Stepwise substitutions in a minibinder against a Bacillus DUF2507 domain-containing protein

The target was a DUF2507 domain-containing protein from Bacillus.

Target sequence: MQRKRGIFVKTEKTLLLDELTVSAFAVELLRHDLLDEILGKEKDFILYCAGKRIADKYPLYSIEEMVQFFNSAGWGILQLEKEKNDELQFSLTGSLITFRLQQKATFQLEAGFLAAQIQRQKKLIAECHEQTNNRREKVTFTVRWDIKDSVENNL

Starting binder sequence: GIEDLDIDLENAKSAKEVFEALAEFAKKEFPEALTPEELKELAEIFSKRLSLEQMKEVAEYGKAYLKKNPGDEDAFFGFIVLARIFELMQ

Computed backbone of the complex, before any changes:
């Protein structure tokens, strides 16, 4: 029996991959070097959209599941820092994040993923902005939604 | 294929129609991934039919569409094809 609570549900294919490892170099060859060359100047927008599409493939229903997904996907250590009426603020850290910050990598894939997951959980239109901080070796994601949209049923 | 897209571009009268042609192309061609030679051919076709400013208009239309329709797979991959073509045209 499958329980759909705050735990990320893995497919059979994903479970097999948990037993395999690859180097960060292998991942960065694809994610950083190849994507820059293929996508060009629209890379940030495309990756943001792609992140939302990945969130639809792996729907998550809690912050805890999102943290677990980040760990499983090798995206870094995600932590909720602040919660307000119309906003969640996350930090992303880890040794890979420090390296990617030095390479001036984009985090728009993660931003789009977070926006879509929070939109699903809040049932409100949500968007996410990333801010990098090389000195503090972290990325800050600010996910905002418009409370008025939910109350007014958007005309 | 590429030939159908060229015909669609010849007949297109708006950024919307160009973007829709790209989405239809991506629907039919995406699983096979475009080669560098095919991208060069597409860039040549687009250069003959559209100015860089018109391509910018198509890109802005595609962005606006995808913001409202993030789940439209054909449009998403059509936008990726557009971005790759646009990069070669510049």
């Amino acid at each position: 029996m499958q329980r759909k609570r705050g735990i990320f549900v893995k497919t059979e294919k994903t479970l097999l991959l948990d037993e395999l490892t690859v180097s960060a170099f292998a991942v960065e060859l694809l994610r950083h070097d190849l994507l820059d060359e293929i996508l060009g100047k629209e890379k940030d927008f495309i990756l943001y959209c792609a992140g939302k599409r990945i969130a639809d493939k792996y729907p998550l229903y809690s912050i805890e599941e999102m943290v677990q997904f980040f760990n499983s996907a090798g995206w870094g250590i995600l932590q909720l820092e602040k919660e307000k009426n119309d906003e969640l603020q996350f930090s992303l850290t880890g040794s890979l994040i420090t390296f990617r910050l030095q390479q001036k990598a984009t985090f728009q894939l993660e931003a789009g993923f977070l926006a879509a997951q929070i939109q699903r959980q809040k049932k409100l239109i949500a968007e996410c902005h990333e801010q990098t901080n090389n000195r503090r070796e972290k990325v800050t994601f600010t996910v905002r939604w418009d409370i008025k949209d939910s109350v007014e049923n958007n005309l | 294929g590429i030939e159908d897209l060229d015909i669609d571009l010849e007949n297109a009268k708006s950024a919307k129609e160009v973007f829709e042609a790209l989405a239809e192309f991506a629907k039919k061609e995406f699983p096979e991934a475009l080669t560098p030679e095919e991208l060069k051919e597409l860039a040549e076709i687009f250069s003959k039919r559209l100015s860089l400013e018109q391509m910018k208009e198509v890109a802005e239309y595609g962005k606006a569409y995808l913001k409202k329709n993030p789940g439209d797979e054909d449009a998403f991959f059509g936008f990726i094809v557009l971005a790759r073509i646009f990069e070669l045209m510049q």

Structures and effects on binding alike came from a prediction model's assessment of the interface, and none was measured.

Step 1 made the binder substitutions Ala59→Lys + Glu73→Gly. Ala59, in helix 4, had no persistent target contact, while Glu73, in helix 5, lay against target Arg53 in a salt bridge. The variant ranked higher and became the parent sequence. Lys59 formed a salt bridge with target Glu42. Gly73 only grazed Arg53, but the backbone of binder Pro70 gained a hydrogen bond to that arginine. Either new interaction could have helped, and this step did not separate them.

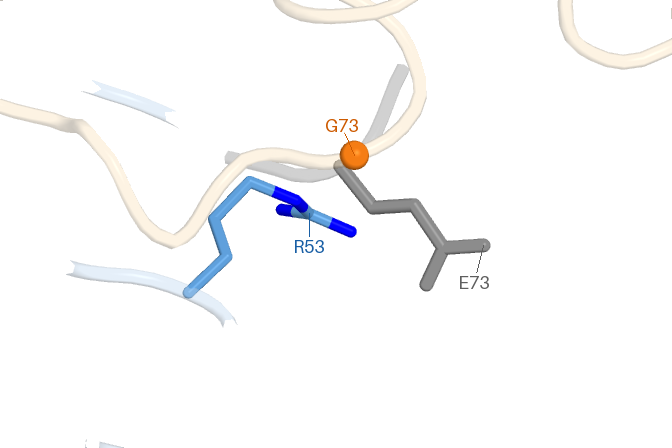
Glu73→Gly beside target Arg53, with the old side chain in gray, the new residue in orange and the target in blue. Dashes in these pictures mark polar contacts in a single prediction; the description keeps to bonds found in a majority of the models.

Step 2 tried Phe79→Met in helix 5, where the ring rested on target Glu42, Phe45 and Ile46. The ranking hardly moved, and the parent sequence was kept. Met79 only brushed those residues, but binder Lys63 now leaned on target Glu42 and binder Leu66 on target Cys49, which may have offset the loss.

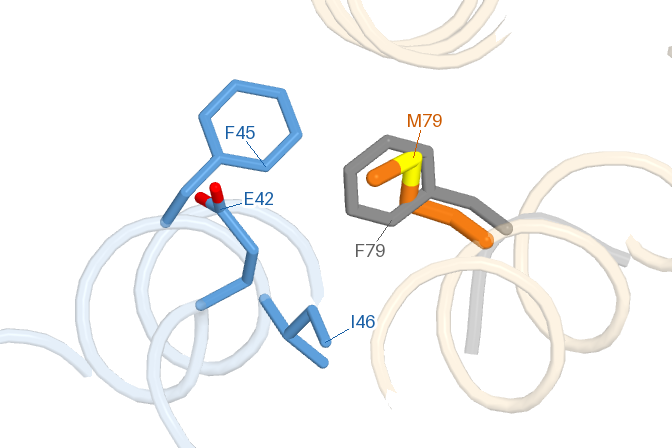
Phe79→Met with target Glu42, Phe45 and Ile46.

Step 3, Phe76→Gln, replaced a helix 5 ring seated against target Ile46, Cys49, Ala50 and Arg53. The variant ranked far lower and was dropped. It could not be placed on the target with confidence. A polar amide was probably a poor match for this largely nonpolar patch.

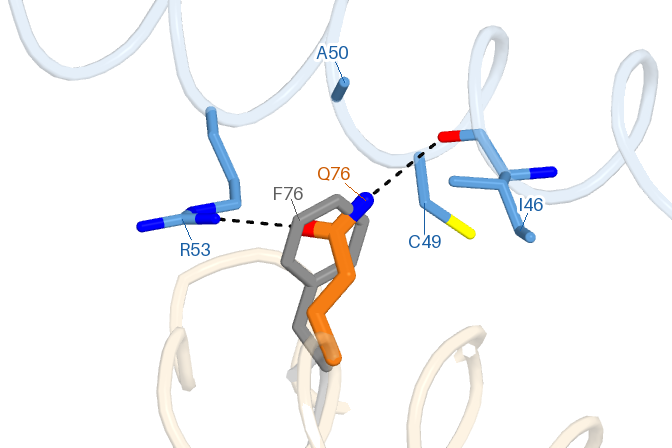
Phe76→Gln with target Ile46, Cys49, Ala50 and Arg53.

Step 4 combined Gly73→Tyr + Phe76→Ala, changing the glycine that grazed target Arg53 and the ring on that same patch. By the score, the pair was far inferior to the parent sequence. No reliable binding geometry emerged. A methyl group would leave most of the patch uncovered, although the bulky tyrosine may also have interfered.

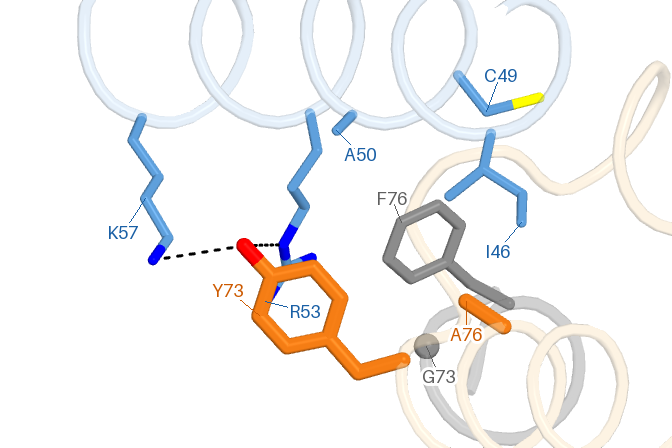
Gly73→Tyr + Phe76→Ala with target Ile46, Cys49, Ala50, Arg53 and Lys57.

Step 5 introduced Ala83→His in helix 5, where the alanine sat against target Glu42. This ranked far lower, and alanine stayed. The modelled complex was too uncertain to yield contacts, but the chains plausibly approached too closely here to admit an imidazole ring.

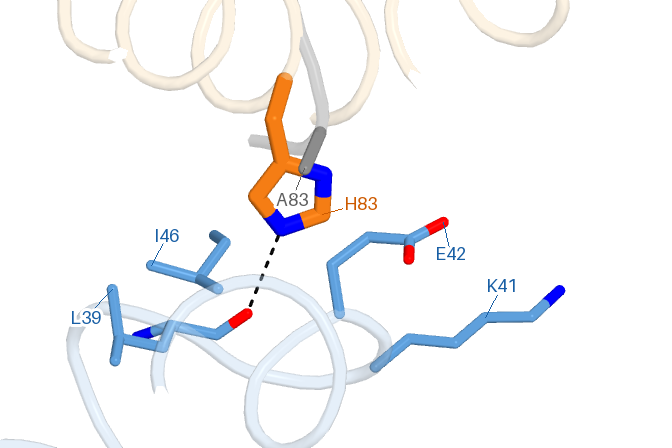
Ala83→His with target Leu39, Lys41, Glu42 and Ile46.

Step 6 made Lys28→Asp in helix 2, at a position with no lasting target contact. The variant was superior by the score, so Asp28 joined the parent sequence. The aspartate made no lasting contact either, leaving the gain unexplained by the interface. An effect of the charge reversal on the binder's overall electrostatics was one possibility.

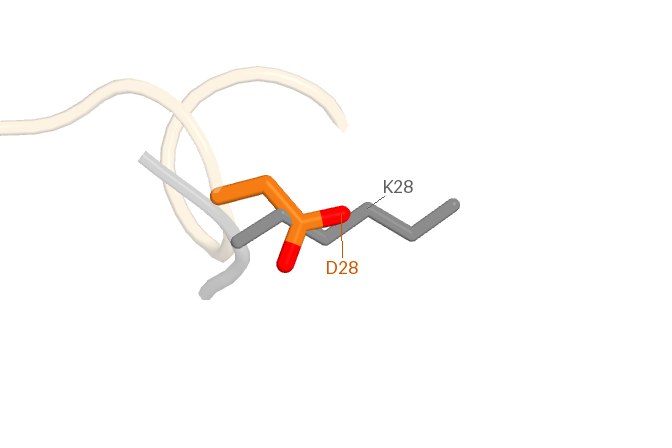
Lys28→Asp, with no target residue near enough to draw.

Step 7 tested Ile80→Met in helix 5, where the isoleucine touched target Leu39 and Ile46. It ranked lower and was set aside. Met80 kept Ile46 but lost Leu39, and binder Arg84 lost its hydrogen bond to the backbone of target Ile38. The branched isoleucine may have bridged these hydrophobic residues better than a flexible, unbranched chain could.

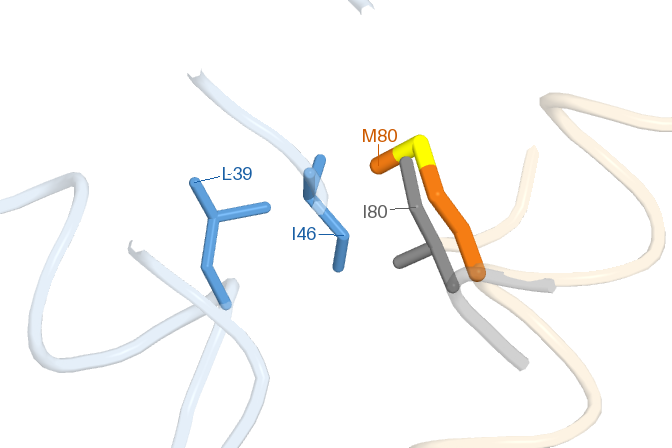
Ile80→Met with target Leu39 and Ile46.

Step 8 returned to the alanine against target Glu42 with Ala83→Ser. The result was about level with the parent sequence, which was retained. Ser83 preserved the contact. Set beside the histidine result, this suggested that small size mattered more here than nonpolar character.

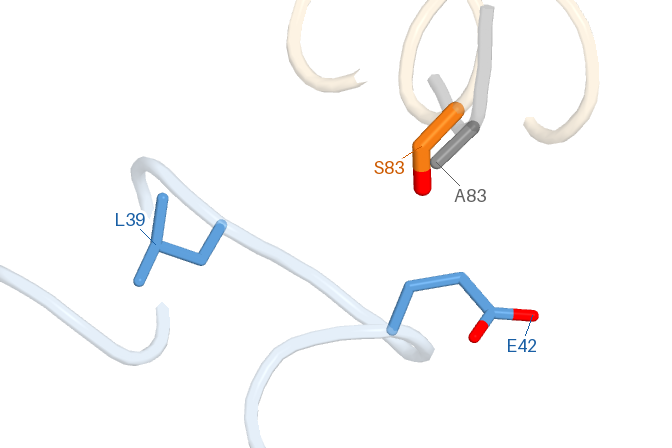
Ala83→Ser with target Leu39 and Glu42.

Step 9, Ile80→Lys, put a charge where isoleucine met target Leu39 and Ile46. The variant was inferior by the score and was not kept. Like methionine, lysine held only Ile46, and the hydrogen bond from binder Arg84 to the target Ile38 backbone disappeared. The shared pattern pointed to the loss of isoleucine's shape more than to the added charge.

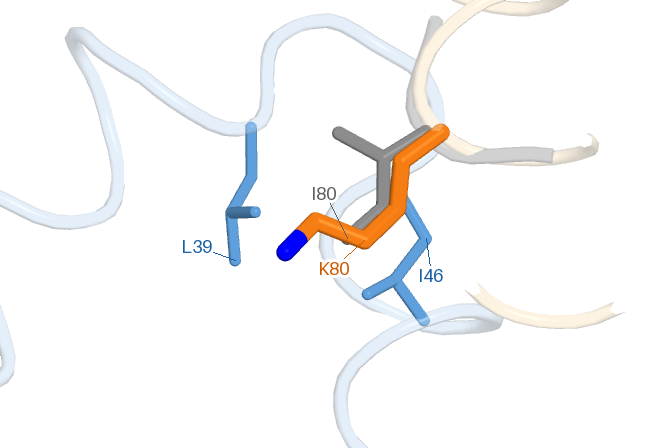
Ile80→Lys with target Leu39 and Ile46.

Step 10 used Phe76→Trp to enlarge the ring lying on target Ile46, Cys49, Ala50 and Arg53. It ranked far below the parent sequence and was discarded. The prediction gave no dependable placement. Aromatic character alone was apparently insufficient, and the larger indole may not have fitted a site that suited a phenyl ring.

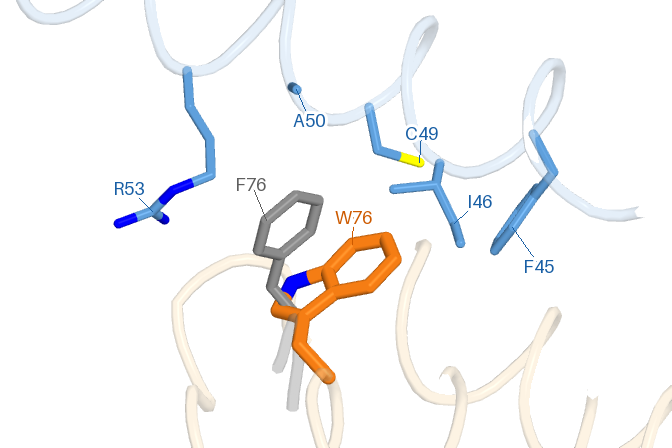
Phe76→Trp with target Phe45, Ile46, Cys49, Ala50 and Arg53.

Step 11 made Glu87→Gln in helix 5, where the glutamate lay against target Lys41 and hydrogen-bonded to its backbone. The amide ranked lower, so glutamate remained. Gln87 kept the hydrogen bond but no longer rested against the lysine. The negative charge had probably helped to hold that positive side chain close.

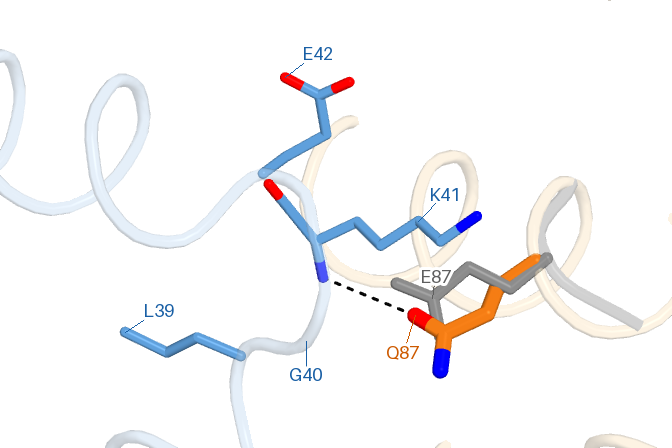
Glu87→Gln with target Leu39, Gly40, Lys41 and Glu42.

Step 12 paired Lys63→Arg + Ala83→Arg. Lys63, in helix 4, formed a salt bridge with target Glu42 and lay on target Phe45, while Ala83 also touched Glu42. The pair ranked far lower and was dropped. Its position on the target was uncertain. Crowding at binder position 83 would agree with the histidine and serine results, but a cost from Arg63 could not be excluded.

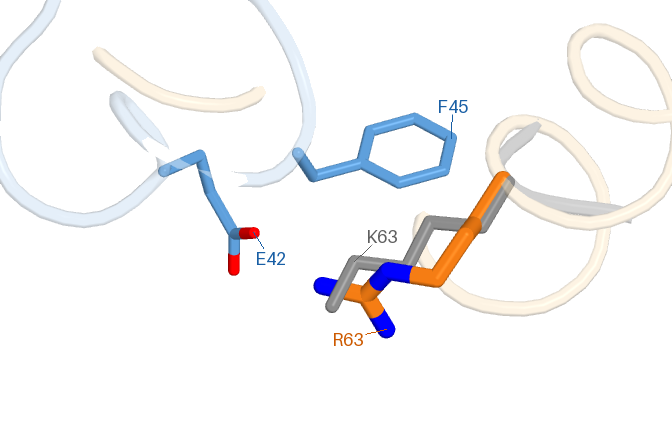
Lys63→Arg, with the variant laid onto the earlier design's pose, beside target Glu42 and Phe45.

Step 13 tried Phe86→Tyr at a helix 5 position without a stable target contact. The score was essentially unchanged, and the parent sequence stood. Tyr86 likewise found no regular partner, so its hydroxyl seemed to add nothing to the interface.

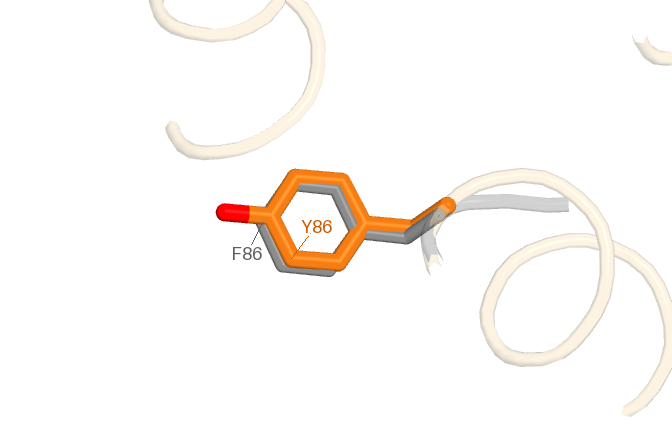
Phe86→Tyr, with no target residue close enough to show.

Step 14 made Leu5→Ile in helix 1, away from the target. The variant ranked about the same and was not carried forward. Ile5 also stayed out of the interface, and the fold presumably tolerated an exchange between similar hydrophobic residues.

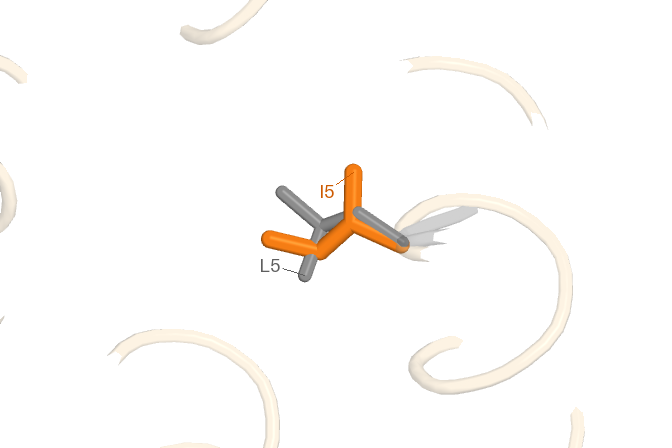
Leu5→Ile, with no target residue within drawing range.

Step 15 combined Pro70→Thr + Arg84→Gln. Pro70, in the loop between helices 4 and 5, touched target Lys52 and hydrogen-bonded through its backbone to target Arg53. Arg84, in helix 5, hydrogen-bonded to the backbones of target Glu37 and Ile38. The pair roughly tied with the parent sequence, which stayed in place. Thr70 kept the proline's contacts and added target Cys49, whereas Gln84 held only Ile38 and binder Ile80 lost target Leu39. Gains and losses may have cancelled.

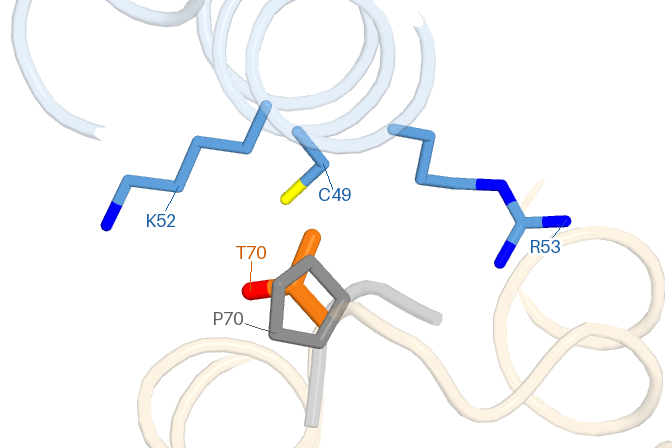
Pro70→Thr with target Cys49, Lys52 and Arg53.

Step 16 tested Lys67→Leu + Arg84→Val. Lys67, in helix 4, lay against target Phe45, and Arg84 bonded to the target backbone at Glu37 and Ile38. This variant was far inferior by the score and was discarded. No trustworthy arrangement of the chains was predicted. Valine's side chain cannot donate hydrogen bonds and is less suited to a helix, which offered a possible reason, though neither substitution was tested alone.

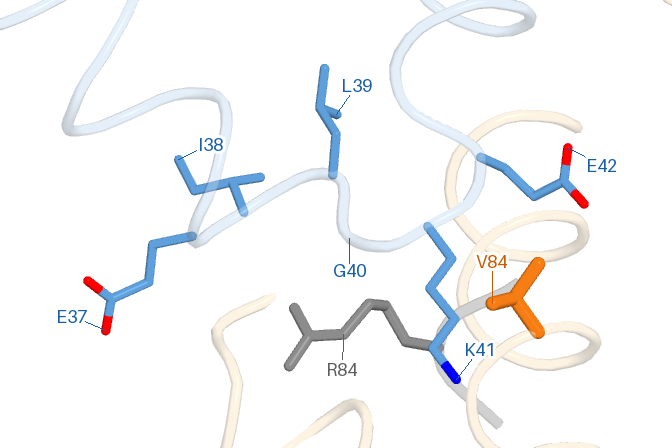
Arg84→Val, with the variant laid onto the earlier design's pose, beside target residues Glu37 through Glu42.

Step 17 made Lys67→Pro at the helix 4 lysine that lay against target Phe45. The variant ranked far higher and became the parent sequence. Pro67 kept Phe45, reached target Cys49 and formed a backbone hydrogen bond to target Lys52, although binder Gly71 lost its backbone bond to target Arg53. Proline usually disrupts helices, but this one sat near the helix end. Its compact ring may have fitted the nonpolar surface while orienting the backbone toward Lys52, and removing a positive charge near that lysine may also have helped.

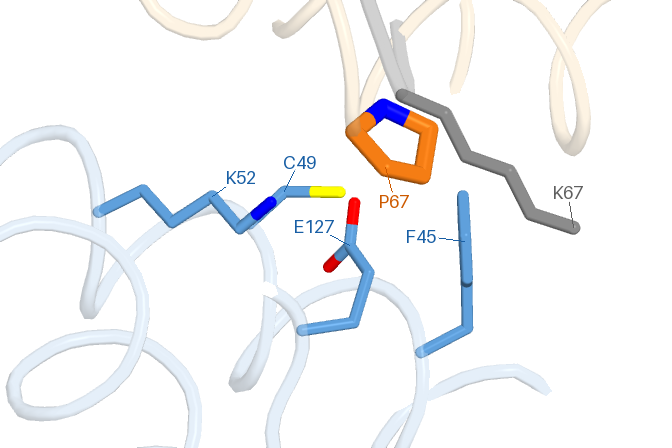
Lys67→Pro with target Phe45, Cys49, Lys52 and Glu127.

Step 18, Lys59→Ala, restored the starting residue where lysine touched target Glu42 and formed a salt bridge with it. The reversion ranked lower, so lysine was retained. Ala59 had no persistent target contact. This isolated one of the substitutions from step 1 and supported a contribution from the salt bridge to predicted binding.

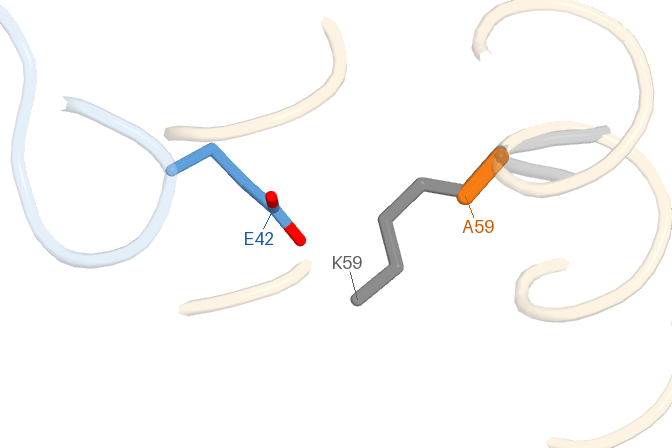
Lys59→Ala with target Glu42.

The best design was the one from step 17, carrying Lys28→Asp + Ala59→Lys + Lys67→Pro + Glu73→Gly. It ranked far higher than the starting design, and its interface was predicted with confidence.

Final binder sequence: GIEDLDIDLENAKSAKEVFEALAEFAKDEFPEALTPEELKELAEIFSKRLSLEQMKEVKEYGKAYLPKNPGDGDAFFGFIVLARIFELMQ

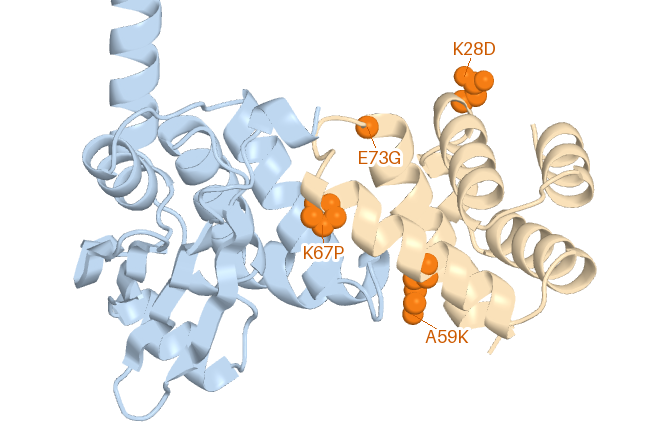
The whole final complex, with the target in pale blue, the binder in pale orange and the side chains that differ from the start as orange spheres.

Overall, the predictions favored a binder whose helices 4 and 5 covered target Leu39, Phe45, Ile46, Cys49 and Ala50 with closely fitting nonpolar side chains. On the binder, that meant phenylalanine at 76, branched isoleucine at 80 and proline at 67, alongside Leu66 and a hydrophobic residue at 79, where methionine did about as well as phenylalanine.

Around this patch, they favored lysine at 59, joining binder Lys63 at target Glu42, and glutamate at 87 beside target Lys41. Hydrogen bonds ran from binder Arg84 to the target backbone at Glu37 and Ile38, and joined the binder backbone at 67 and 70 to target Lys52 and Arg53. Binder position 83 suited a small residue, alanine or serine, and Asp28 was preferred for reasons the contacts did not reveal. The predictions argued against replacing binder Phe76 even with a larger aromatic, adding bulk at 83, placing long unbranched chains at 80, or removing the charges at 59 and 87.